# Shaping a minibinder against a bacterial DNA methyltransferase

The target was a protein from Pseudomonadota annotated as a DNA methyltransferase, possibly just one domain of it.

Target sequence: MRDHAKTTFARQLRRAMTPAEHHLWARLRQRQLGGCRFRRQHPLGPYIVDFACLEKHLVVEVDGSGHLDSVADVGRDDWLRQHGFTVVRCWNHDVLDRTELVLEVILGALG

Its site combined strand, helix and loop surfaces, with charged and hydrophobic side chains close together. The binder had 90 residues.

Starting binder: MSRFERLAEVEVRGDWTVRVELYRDRRTGEYEPINISMRAGAREVLRLLPRLIERLEALAERRPELAEAVEVGIRNARRLQREMRRRAAQ

In silico complex, binder last:
Amino acid sequence: MRDHAKTTFARQLRRAMTPAEHHLWARLRQRQLGGCRFRRQHPLGPYIVDFACLEKHLVVEVDGSGHLDSVADVGRDDWLRQHGFTVVRCWNHDVLDRTELVLEVILGALG
Amino acid sequence: MSRFERLAEVEVRGDWTVRVELYRDRRTGEYEPINISMRAGAREVLRLLPRLIERLEALAERRPELAEAVEVGIRNARRLQREMRRRAAQ
Repeated sequence: MRDHAKTTFARQLRRAMTPAEHHLWARLRQRQLGGCRFRRQHPLGPYIVDFACLEKHLVVEVDGSGHLDSVADVGRDDWLRQHGFTVVRCWNHDVLDRTELVLEVILGALG
Repeated sequence: MSRFERLAEVEVRGDWTVRVELYRDRRTGEYEPINISMRAGAREVLRLLPRLIERLEALAERRPELAEAVEVGIRNARRLQREMRRRAAQ
């Protein structure tokens, strides 16, 4: 019973992107980076990741100075790695202030 | 020629890897560190950051020409460390 409500709630949370996430998405969308398909706010298992390129098993997370749910973050990163994903985690300030450099890092991780 | 010259990378390896890449922006001449955590969780990043900073300090000793780039890198890594500690205390 609660699975339906939980799924609906997770979809709603997926829609709230930060300014840094919006900024990066504008550069990842439509195969702009390395020709790779990125999805935003994408569900992977019990988590919603900021950006994912599924074909390359790459997750890109934008970390900020905001709140930390330490239990959820620990389980999330462990789960992603156990399922074969590489996680690139960048500060939101780097995304906003060093955008081109962040894109080069992501491109390198795509191989 | 790409805009960003990769000067060095410093990493700590174990079951997980945490890395800092140091760049020079060829257009401005400024140094640009990127704090990167690959295959490591947030808790592991916090646990490994002191060791990463030690390796950055050692890099500056071995390659004094990178001292300024390393200083910027350490400042960014300490900022991340403070943020992660703040989150853990909440």

At the outset, binder Phe4, Tyr23, Ile34 and Ile36 lay against the target helix carrying Leu101 and Val105. Binder Leu80 rested on target Trp91, and binder Glu32 formed a salt bridge with target Arg98.

All structures were generated by a model, and their effects on binding were predicted rather than measured. Each candidate was built on, and compared with, the best design so far. Below, residues belong to the binder unless labelled as the target's.

## Candidate 1

When p.Arg79Lys + p.Met84Tyr was introduced, the predicted complex was about as tight as before. In helix 2, Lys79 made a salt bridge to target Asp97, where arginine had no stable partner. Met84 had only grazed target Leu68, whereas Tyr84 hydrogen-bonded to target Asp63 and lay against target Trp91. The added contacts brought no clear advantage, and neither mutation was kept.

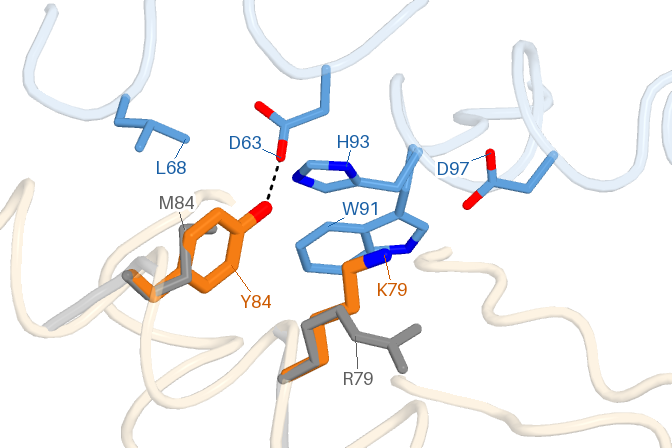
Mutations p.Met84Tyr + p.Arg79Lys near target Asp63, Trp91 and Asp97, with old side chains gray, new ones orange and target residues blue. Only one of the repeated predictions is pictured each time, with dashes for its possible hydrogen bonds; only those that persist from model to model count as bonds in the text.

## Candidate 2

For predicted binding, p.Asn35Arg + p.Glu83Thr was harmful. The model could no longer place the binder reliably. Asn35, in strand 3, had lightly touched target Arg89, Cys90, Trp91 and Asp94, while Glu83 had no stable contact. A long arginine may have crowded the strand.

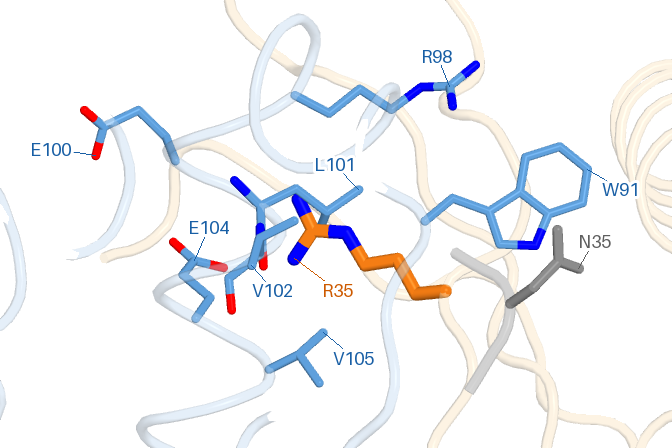
Mutation p.Asn35Arg overlaid on the earlier pose, near target Trp91, Arg98 and Leu101.

## Candidate 3

With p.Tyr23Ile + p.Arg87Tyr, predicted binding went down. No dependable pose emerged. Tyr23, in strand 2, had covered target Leu101, and Arg87, in helix 2, had hydrogen-bonded to the backbone of target Gly64. Losing either the ring or the long, flexible donor could have mattered.

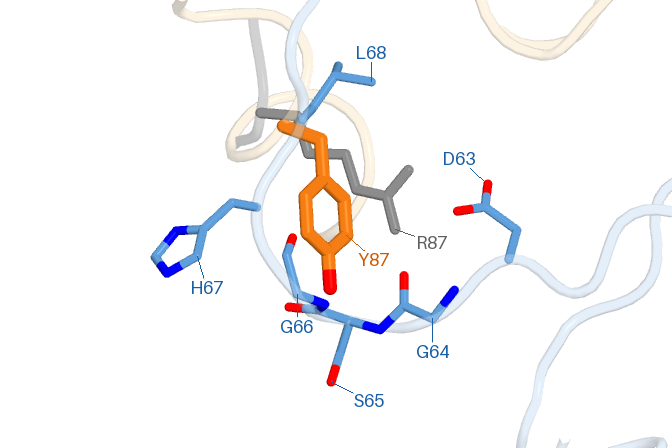
Mutation p.Arg87Tyr overlaid on the earlier pose, beside target Asp63 through Leu68.

## Candidate 4

The pair p.Ser37Ile + p.Asn76Gln had a roughly neutral influence on predicted binding. The pose shifted, and light touches became definite contacts. Ile37 packed against target Arg89 and shared a backbone hydrogen bond with it, while Gln76 hydrogen-bonded to target Arg98. Why this did not help was unclear, and the starting design stayed.

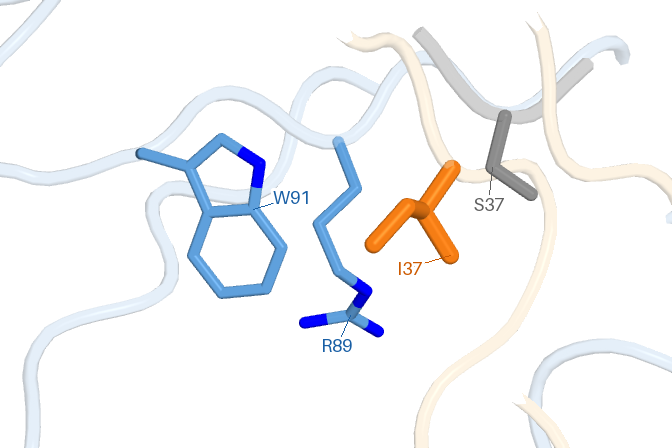
Mutation p.Ser37Ile beside target Arg89 and Trp91.

## Candidate 5

When p.Phe4Leu + p.Ser37Trp was introduced, the modelled complex was weaker. Its arrangement became uncertain. In strand 1, Phe4 had spanned target Glu100, Leu101 and Glu104, a patch that leucine might cover less well. Alternatively, tryptophan may have been too bulky where Ser37 had skimmed the target strand.

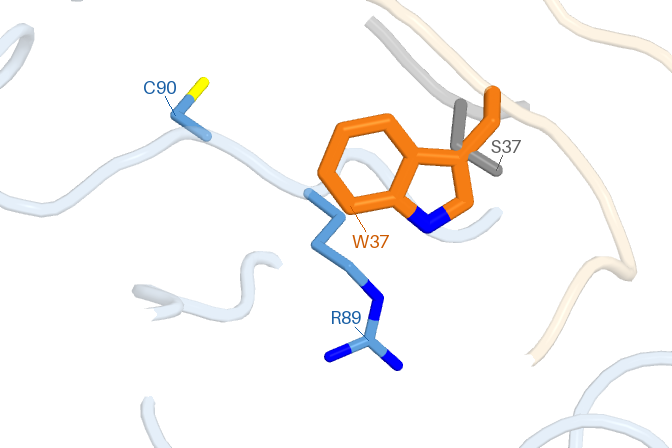
Mutation p.Ser37Trp overlaid on the earlier pose, near target Arg89 and Cys90.

## Candidate 6

For computed binding, p.Ile34Ala + p.Ala40Arg + p.Arg79Glu was detrimental. No convincing complex formed. Ile34 had packed against target Asp94, Leu101 and Val102, so alanine plausibly left a gap. Ala40 had only brushed target Asp77 and Arg79 had lacked a steady partner, but their charge changes could also have contributed.

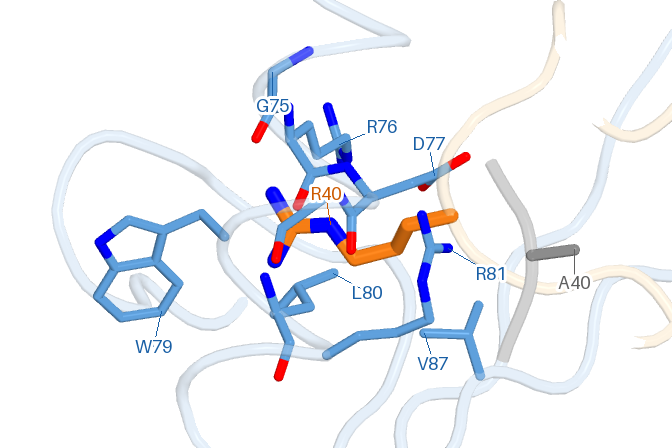
Mutation p.Ala40Arg overlaid on the earlier pose, near target Asp77, Asp78 and Arg81.

## Candidate 7

With p.Phe4Thr + p.Leu80Arg + p.Arg87Val, expected binding fell. The model found no trustworthy placement. Threonine removed the ring on target Leu101, arginine put a charge where Leu80 had met target Trp91, and valine could not donate the side-chain hydrogen bond to target Gly64.

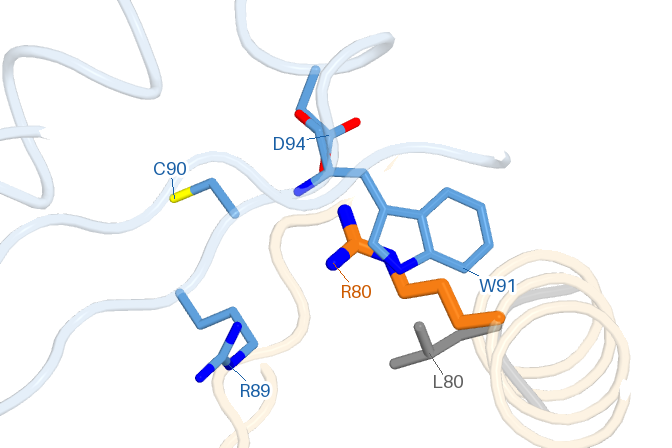
Mutation p.Leu80Arg overlaid on the earlier pose, near target Trp91 and Asp94.

## Candidate 8

The pair p.Gly41Asn + p.Val45Gln strongly favored predicted binding. Val45, in helix 1, had made no lasting contact, but the longer Gln45 reached target Trp91. The pose shifted, and Ile36 gained packing against target Val88. Loop position 41 had no steady contact before or after, though replacing a flexible glycine could have acted indirectly. Both mutations entered the new best design so far.

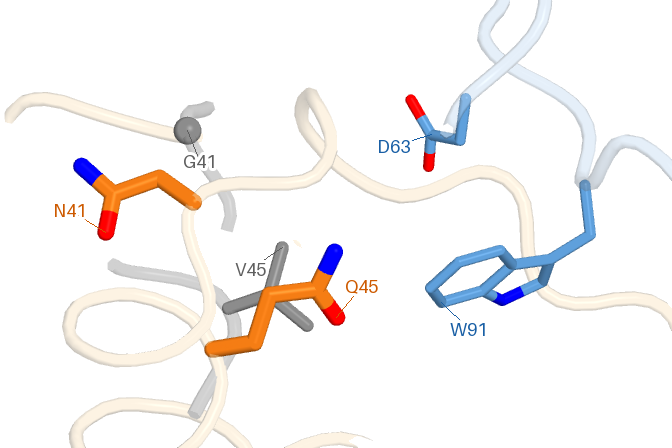
Mutations p.Val45Gln + p.Gly41Asn with target Asp63 and Trp91, the old binder overlaid on the new pose.

## Candidate 9

When p.Phe4Leu + p.Asn35Thr + p.Ile36Ala was introduced, the predicted complex was much weaker. It had no reliable pose. Phe4 again lost its ring, a branched threonine replaced Asn35 beside target Trp91, and alanine shortened the side chain that had met target Val88 and Val105. Any of these could have been responsible.

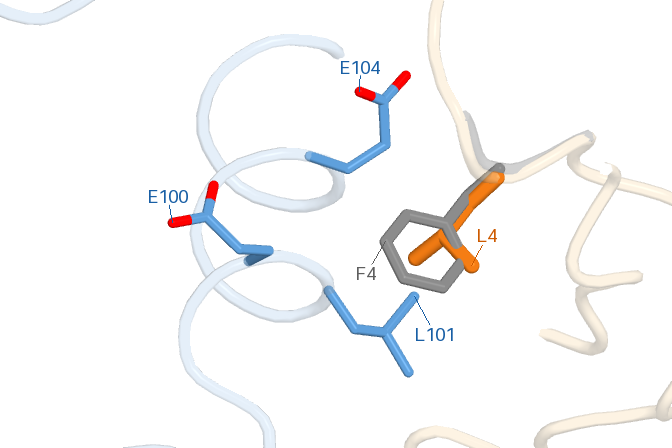
Mutation p.Phe4Leu overlaid on the earlier pose, near target Glu100, Leu101 and Glu104.

## Candidate 10

For modelled binding, p.Met38Phe + p.Asn41Gly + p.Ala88Leu was very harmful. Met38 had packed against target Asp77, which Phe38 only grazed. Gly41 brushed target Asp69, and position 88 still had no stable partner. The pose shifted, costing the Ile36 contact with target Val88 and a backbone hydrogen bond between Ser37 and target Arg89. Looser strand pairing may explain the decline.

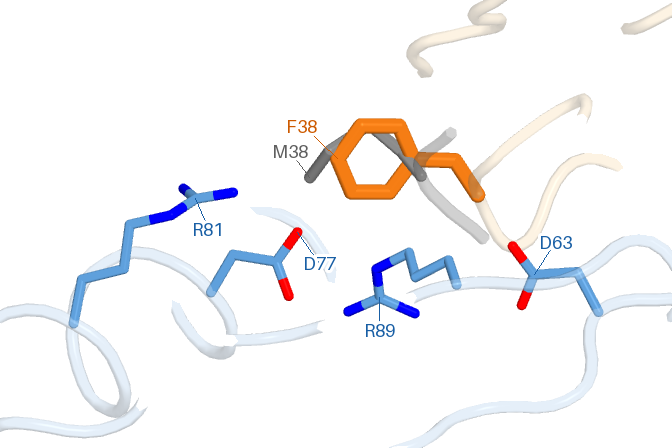
Mutation p.Met38Phe among target Asp77, Arg81 and Arg89.

## Candidate 11

With p.Glu9Ser + p.Met38Phe + p.Ala88Leu, predicted binding dropped sharply. Phe38 traded target Asp77 for target Val87, and Ile36 again left target Val88. Positions 9 and 88 made no steady contact. Gln45 gained a hydrogen bond to target Asp63, and Arg39 a salt bridge to target Asp78, but Arg39 also approached the positive target Arg81, a possible source of repulsion.

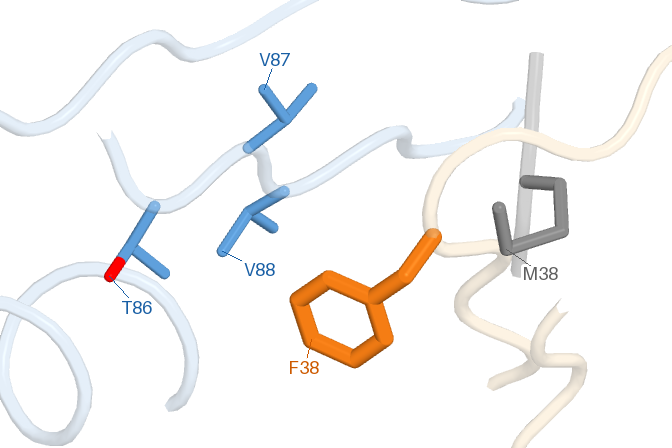
Mutation p.Met38Phe beside target Thr86, Val87 and Val88, the old binder overlaid on the new pose.

## Candidate 12

The pair p.Ser2Arg + p.Ser37Thr strongly disfavored computed binding. Arg2 replaced serine's hydrogen bond to target Glu104 with a salt bridge and also met target Leu107. Thr37 kept the backbone bond to target Arg89. These seemingly sound contacts did not account for the loss.

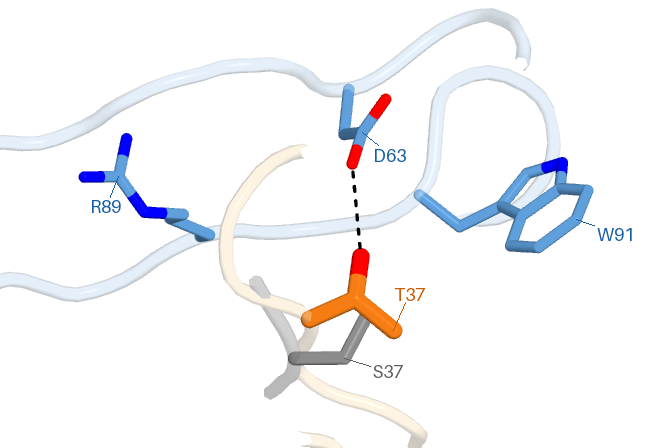
Mutation p.Ser37Thr near target Asp63, Arg89 and Trp91.

## Candidate 13

When p.Ser2Arg + p.Trp16Ser + p.Met38Gln was introduced, the predicted complex was weaker. Arg2 again paired with target Glu104, but Ser16 lost tryptophan's light touch on target Val74, and Gln38 merely skimmed target Asp77. In the shifted pose, new contacts with target Asp94 and Arg98 apparently failed to offset lost packing of Ile36 on target Val88 and Met84 on target Trp91.

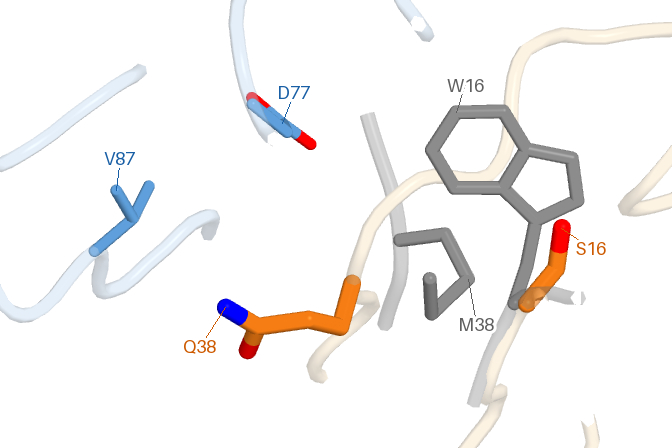
Mutations p.Met38Gln + p.Trp16Ser with target Asp77 and Val87, the old binder overlaid on the new pose.

## Candidate 14

For predicted binding, p.Asn35Gly + p.Ala42Pro was beneficial. Where Asn35 had made only glancing contacts, the Gly35 backbone hydrogen-bonded to the backbone of target Trp91 and to target Asp94. Removing the side chain probably let the strand approach more closely, consistent with the earlier arginine and threonine results. Pro42, in helix 1, just brushed target Ser70.

The pose shifted, bringing Val20 and Ser37 into contact with target Trp91, while hydrogen bonds from Ser2 to target Glu104 and from Pro33 to target Arg98 disappeared. Both mutations were carried forward.

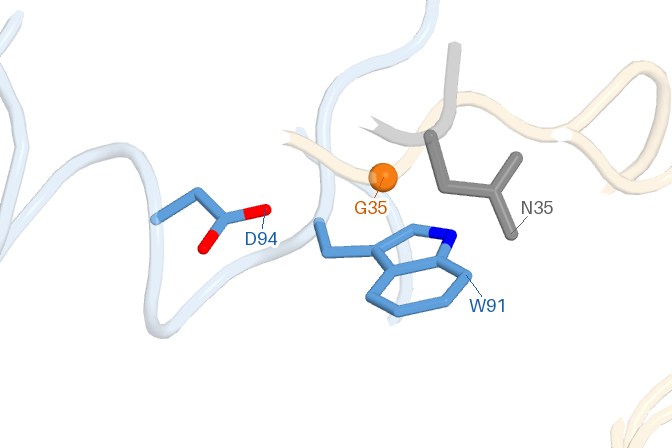
Mutation p.Asn35Gly beside target Trp91 and Asp94.

## Candidate 15

With p.Phe4Tyr + p.Ile34Ala, expected binding fell steeply. The binder could not be placed with confidence. Ile34 had contacted target Asp94, Leu101, Val102 and Val105, a spread beyond alanine's reach. Tyr4 kept a ring but added a hydroxyl, perhaps awkwardly, near target Leu101.

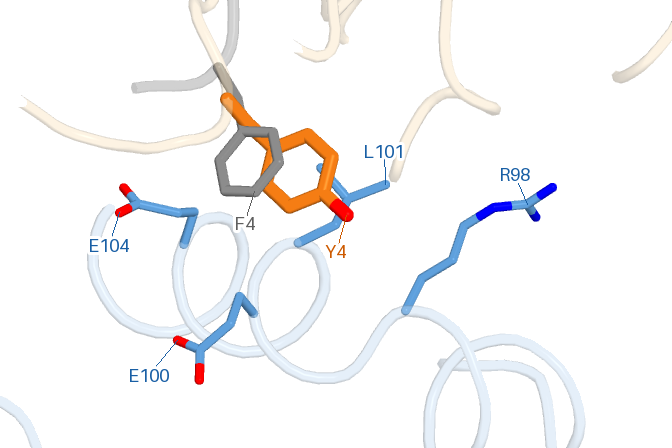
Mutation p.Phe4Tyr near target Glu100, Leu101 and Glu104.

## Candidate 16

The combination p.Phe4Tyr + p.Ile36Tyr + p.Asn76Leu strongly disfavored predicted binding. Again no credible pose emerged. Asn76, in helix 2, had hydrogen-bonded to target His93, Asp94 and Arg98, a network that leucine's side chain could not sustain. The tyrosines, one on the target helix and one replacing the lightly engaged Ile36, may have shared the blame.

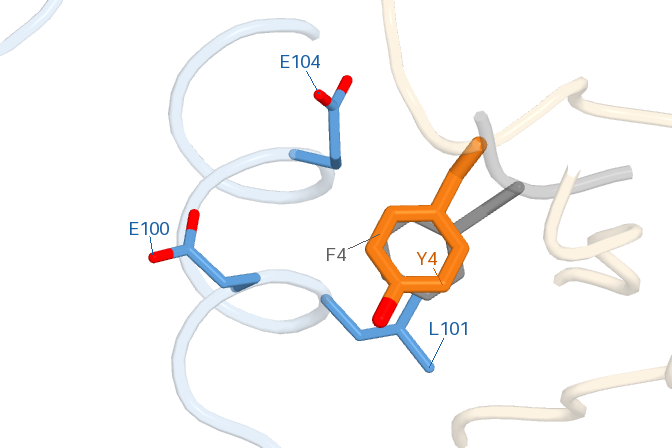
Mutation p.Phe4Tyr with target Glu100, Leu101 and Glu104.

## Candidate 17

When p.Pro33Tyr + p.Ile36Tyr + p.Arg87Leu was introduced, the modelled complex was far weaker. Tyr33 kept the packing against target Arg98 and added a backbone hydrogen bond, and Tyr36 lay against target Arg89. Leu87, however, lost arginine's bond to target Gly64. The pose shifted, parting Val20 from target Trp91, Ile34 from target Asp94 and Ser37 from target Asp63. These losses seemingly outweighed the gains.

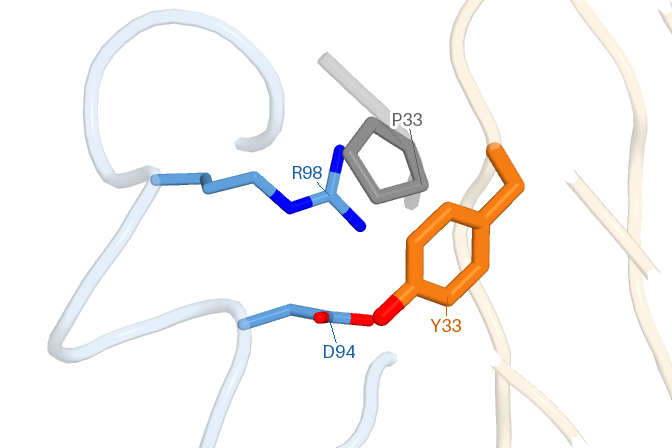
Mutation p.Pro33Tyr near target Asp94 and Arg98.

## Candidate 18

For computed binding, p.Glu32Gln + p.Ile36Gln + p.Met38Phe was beneficial. Gln32 gave up the salt bridge to target Arg98 but still packed against it. Gln36 settled against target Arg89 and Cys90, where isoleucine had made only light contacts; its unbranched base may have suited that strand. Phe38, like methionine, only skimmed the surface.

The backbones of Pro33 and Arg39 gained hydrogen bonds to target Arg98 and Asp77, respectively, and Pro42 met target Leu68. All three mutations were kept, including the phenylalanine seen in two earlier losing combinations.

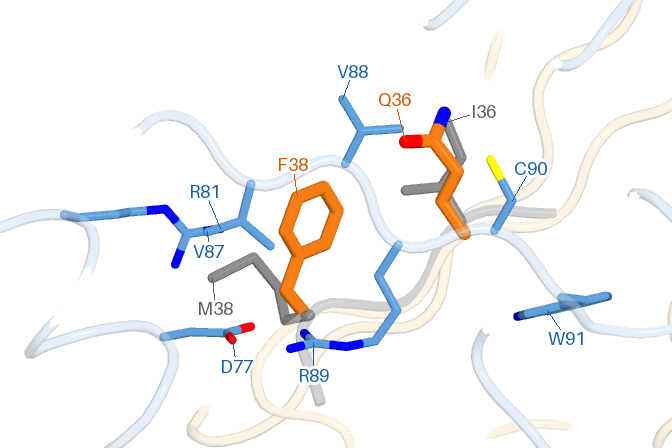
Mutations p.Ile36Gln + p.Met38Phe near target Asp77, Val87, Arg89 and Cys90.

## Candidate 19

With p.Gln36Ile + p.Ser37Thr, predicted binding went down sharply. Ile36 met target Val105 instead of target Arg89 and Cys90. Thr37 kept hydrogen bonds to target Arg89 and Trp91 but lost the one to target Asp63. The backbone bond between Gly35 and target Trp91 vanished, as did the Arg39 salt bridge to target Asp78. Adjacent branched side chains may have disturbed the strand pairing.

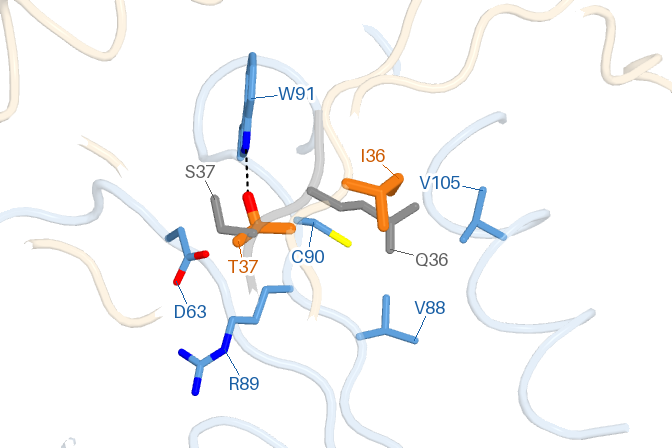
Mutations p.Ser37Thr + p.Gln36Ile near target Asp63, Arg89, Trp91 and Val105.

## The resulting design

Candidate 18 was the overall best, with a confidently modelled interface and far better predicted binding than the start. It accumulated p.Glu32Gln + p.Asn35Gly + p.Ile36Gln + p.Met38Phe + p.Gly41Asn + p.Ala42Pro + p.Val45Gln.

Final binder: MSRFERLAEVEVRGDWTVRVELYRDRRTGEYQPIGQSFRANPREQLRLLPRLIERLEALAERRPELAEAVEVGIRNARRLQREMRRRAAQ

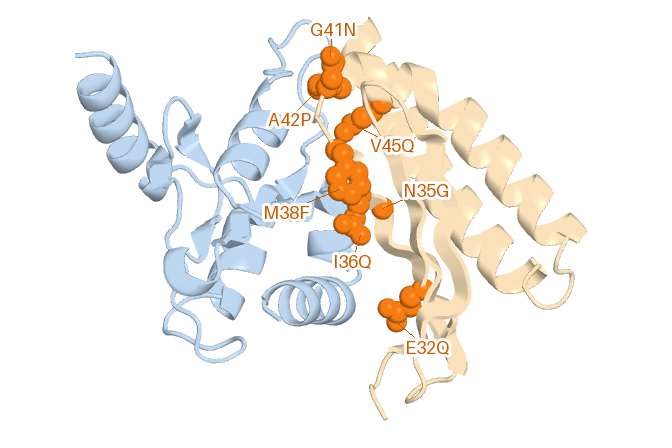
The whole final complex, with the target pale blue, the binder pale orange and side chains that differ from the start as orange spheres.

## What the predictions favored

Since mutations always came in groups, single-position preferences remained inferences. The predictions favored pairing binder strand 3 with the backbone of target Arg89 and Trp91, using glycine at 35, glutamine at 36 and a small hydroxyl-bearing serine at 37. They favored surrounding target Trp91 with nonpolar Val20, Leu49, Leu52, Ala77 and Leu80, and covering target Leu101 with aromatic Phe4 and Tyr23 and aliphatic Ile34.

Polar surfaces suited hydrogen-bonding partners: Gln45 at target Asp63, Asn76 at target His93, Asp94 and Arg98, and Arg87 at the target loop around Ser65. Arg39 and Arg79 complemented target Asp78 and Asp97.

The predictions argued against replacing Phe4 or Arg87, shrinking Ile34, or placing tyrosine at 36 or threonine or tryptophan at 37, since every candidate that did so lost ground. They also gave little reason to chase extra salt bridges, and favored keeping the strand pairing and hydrophobic packing intact.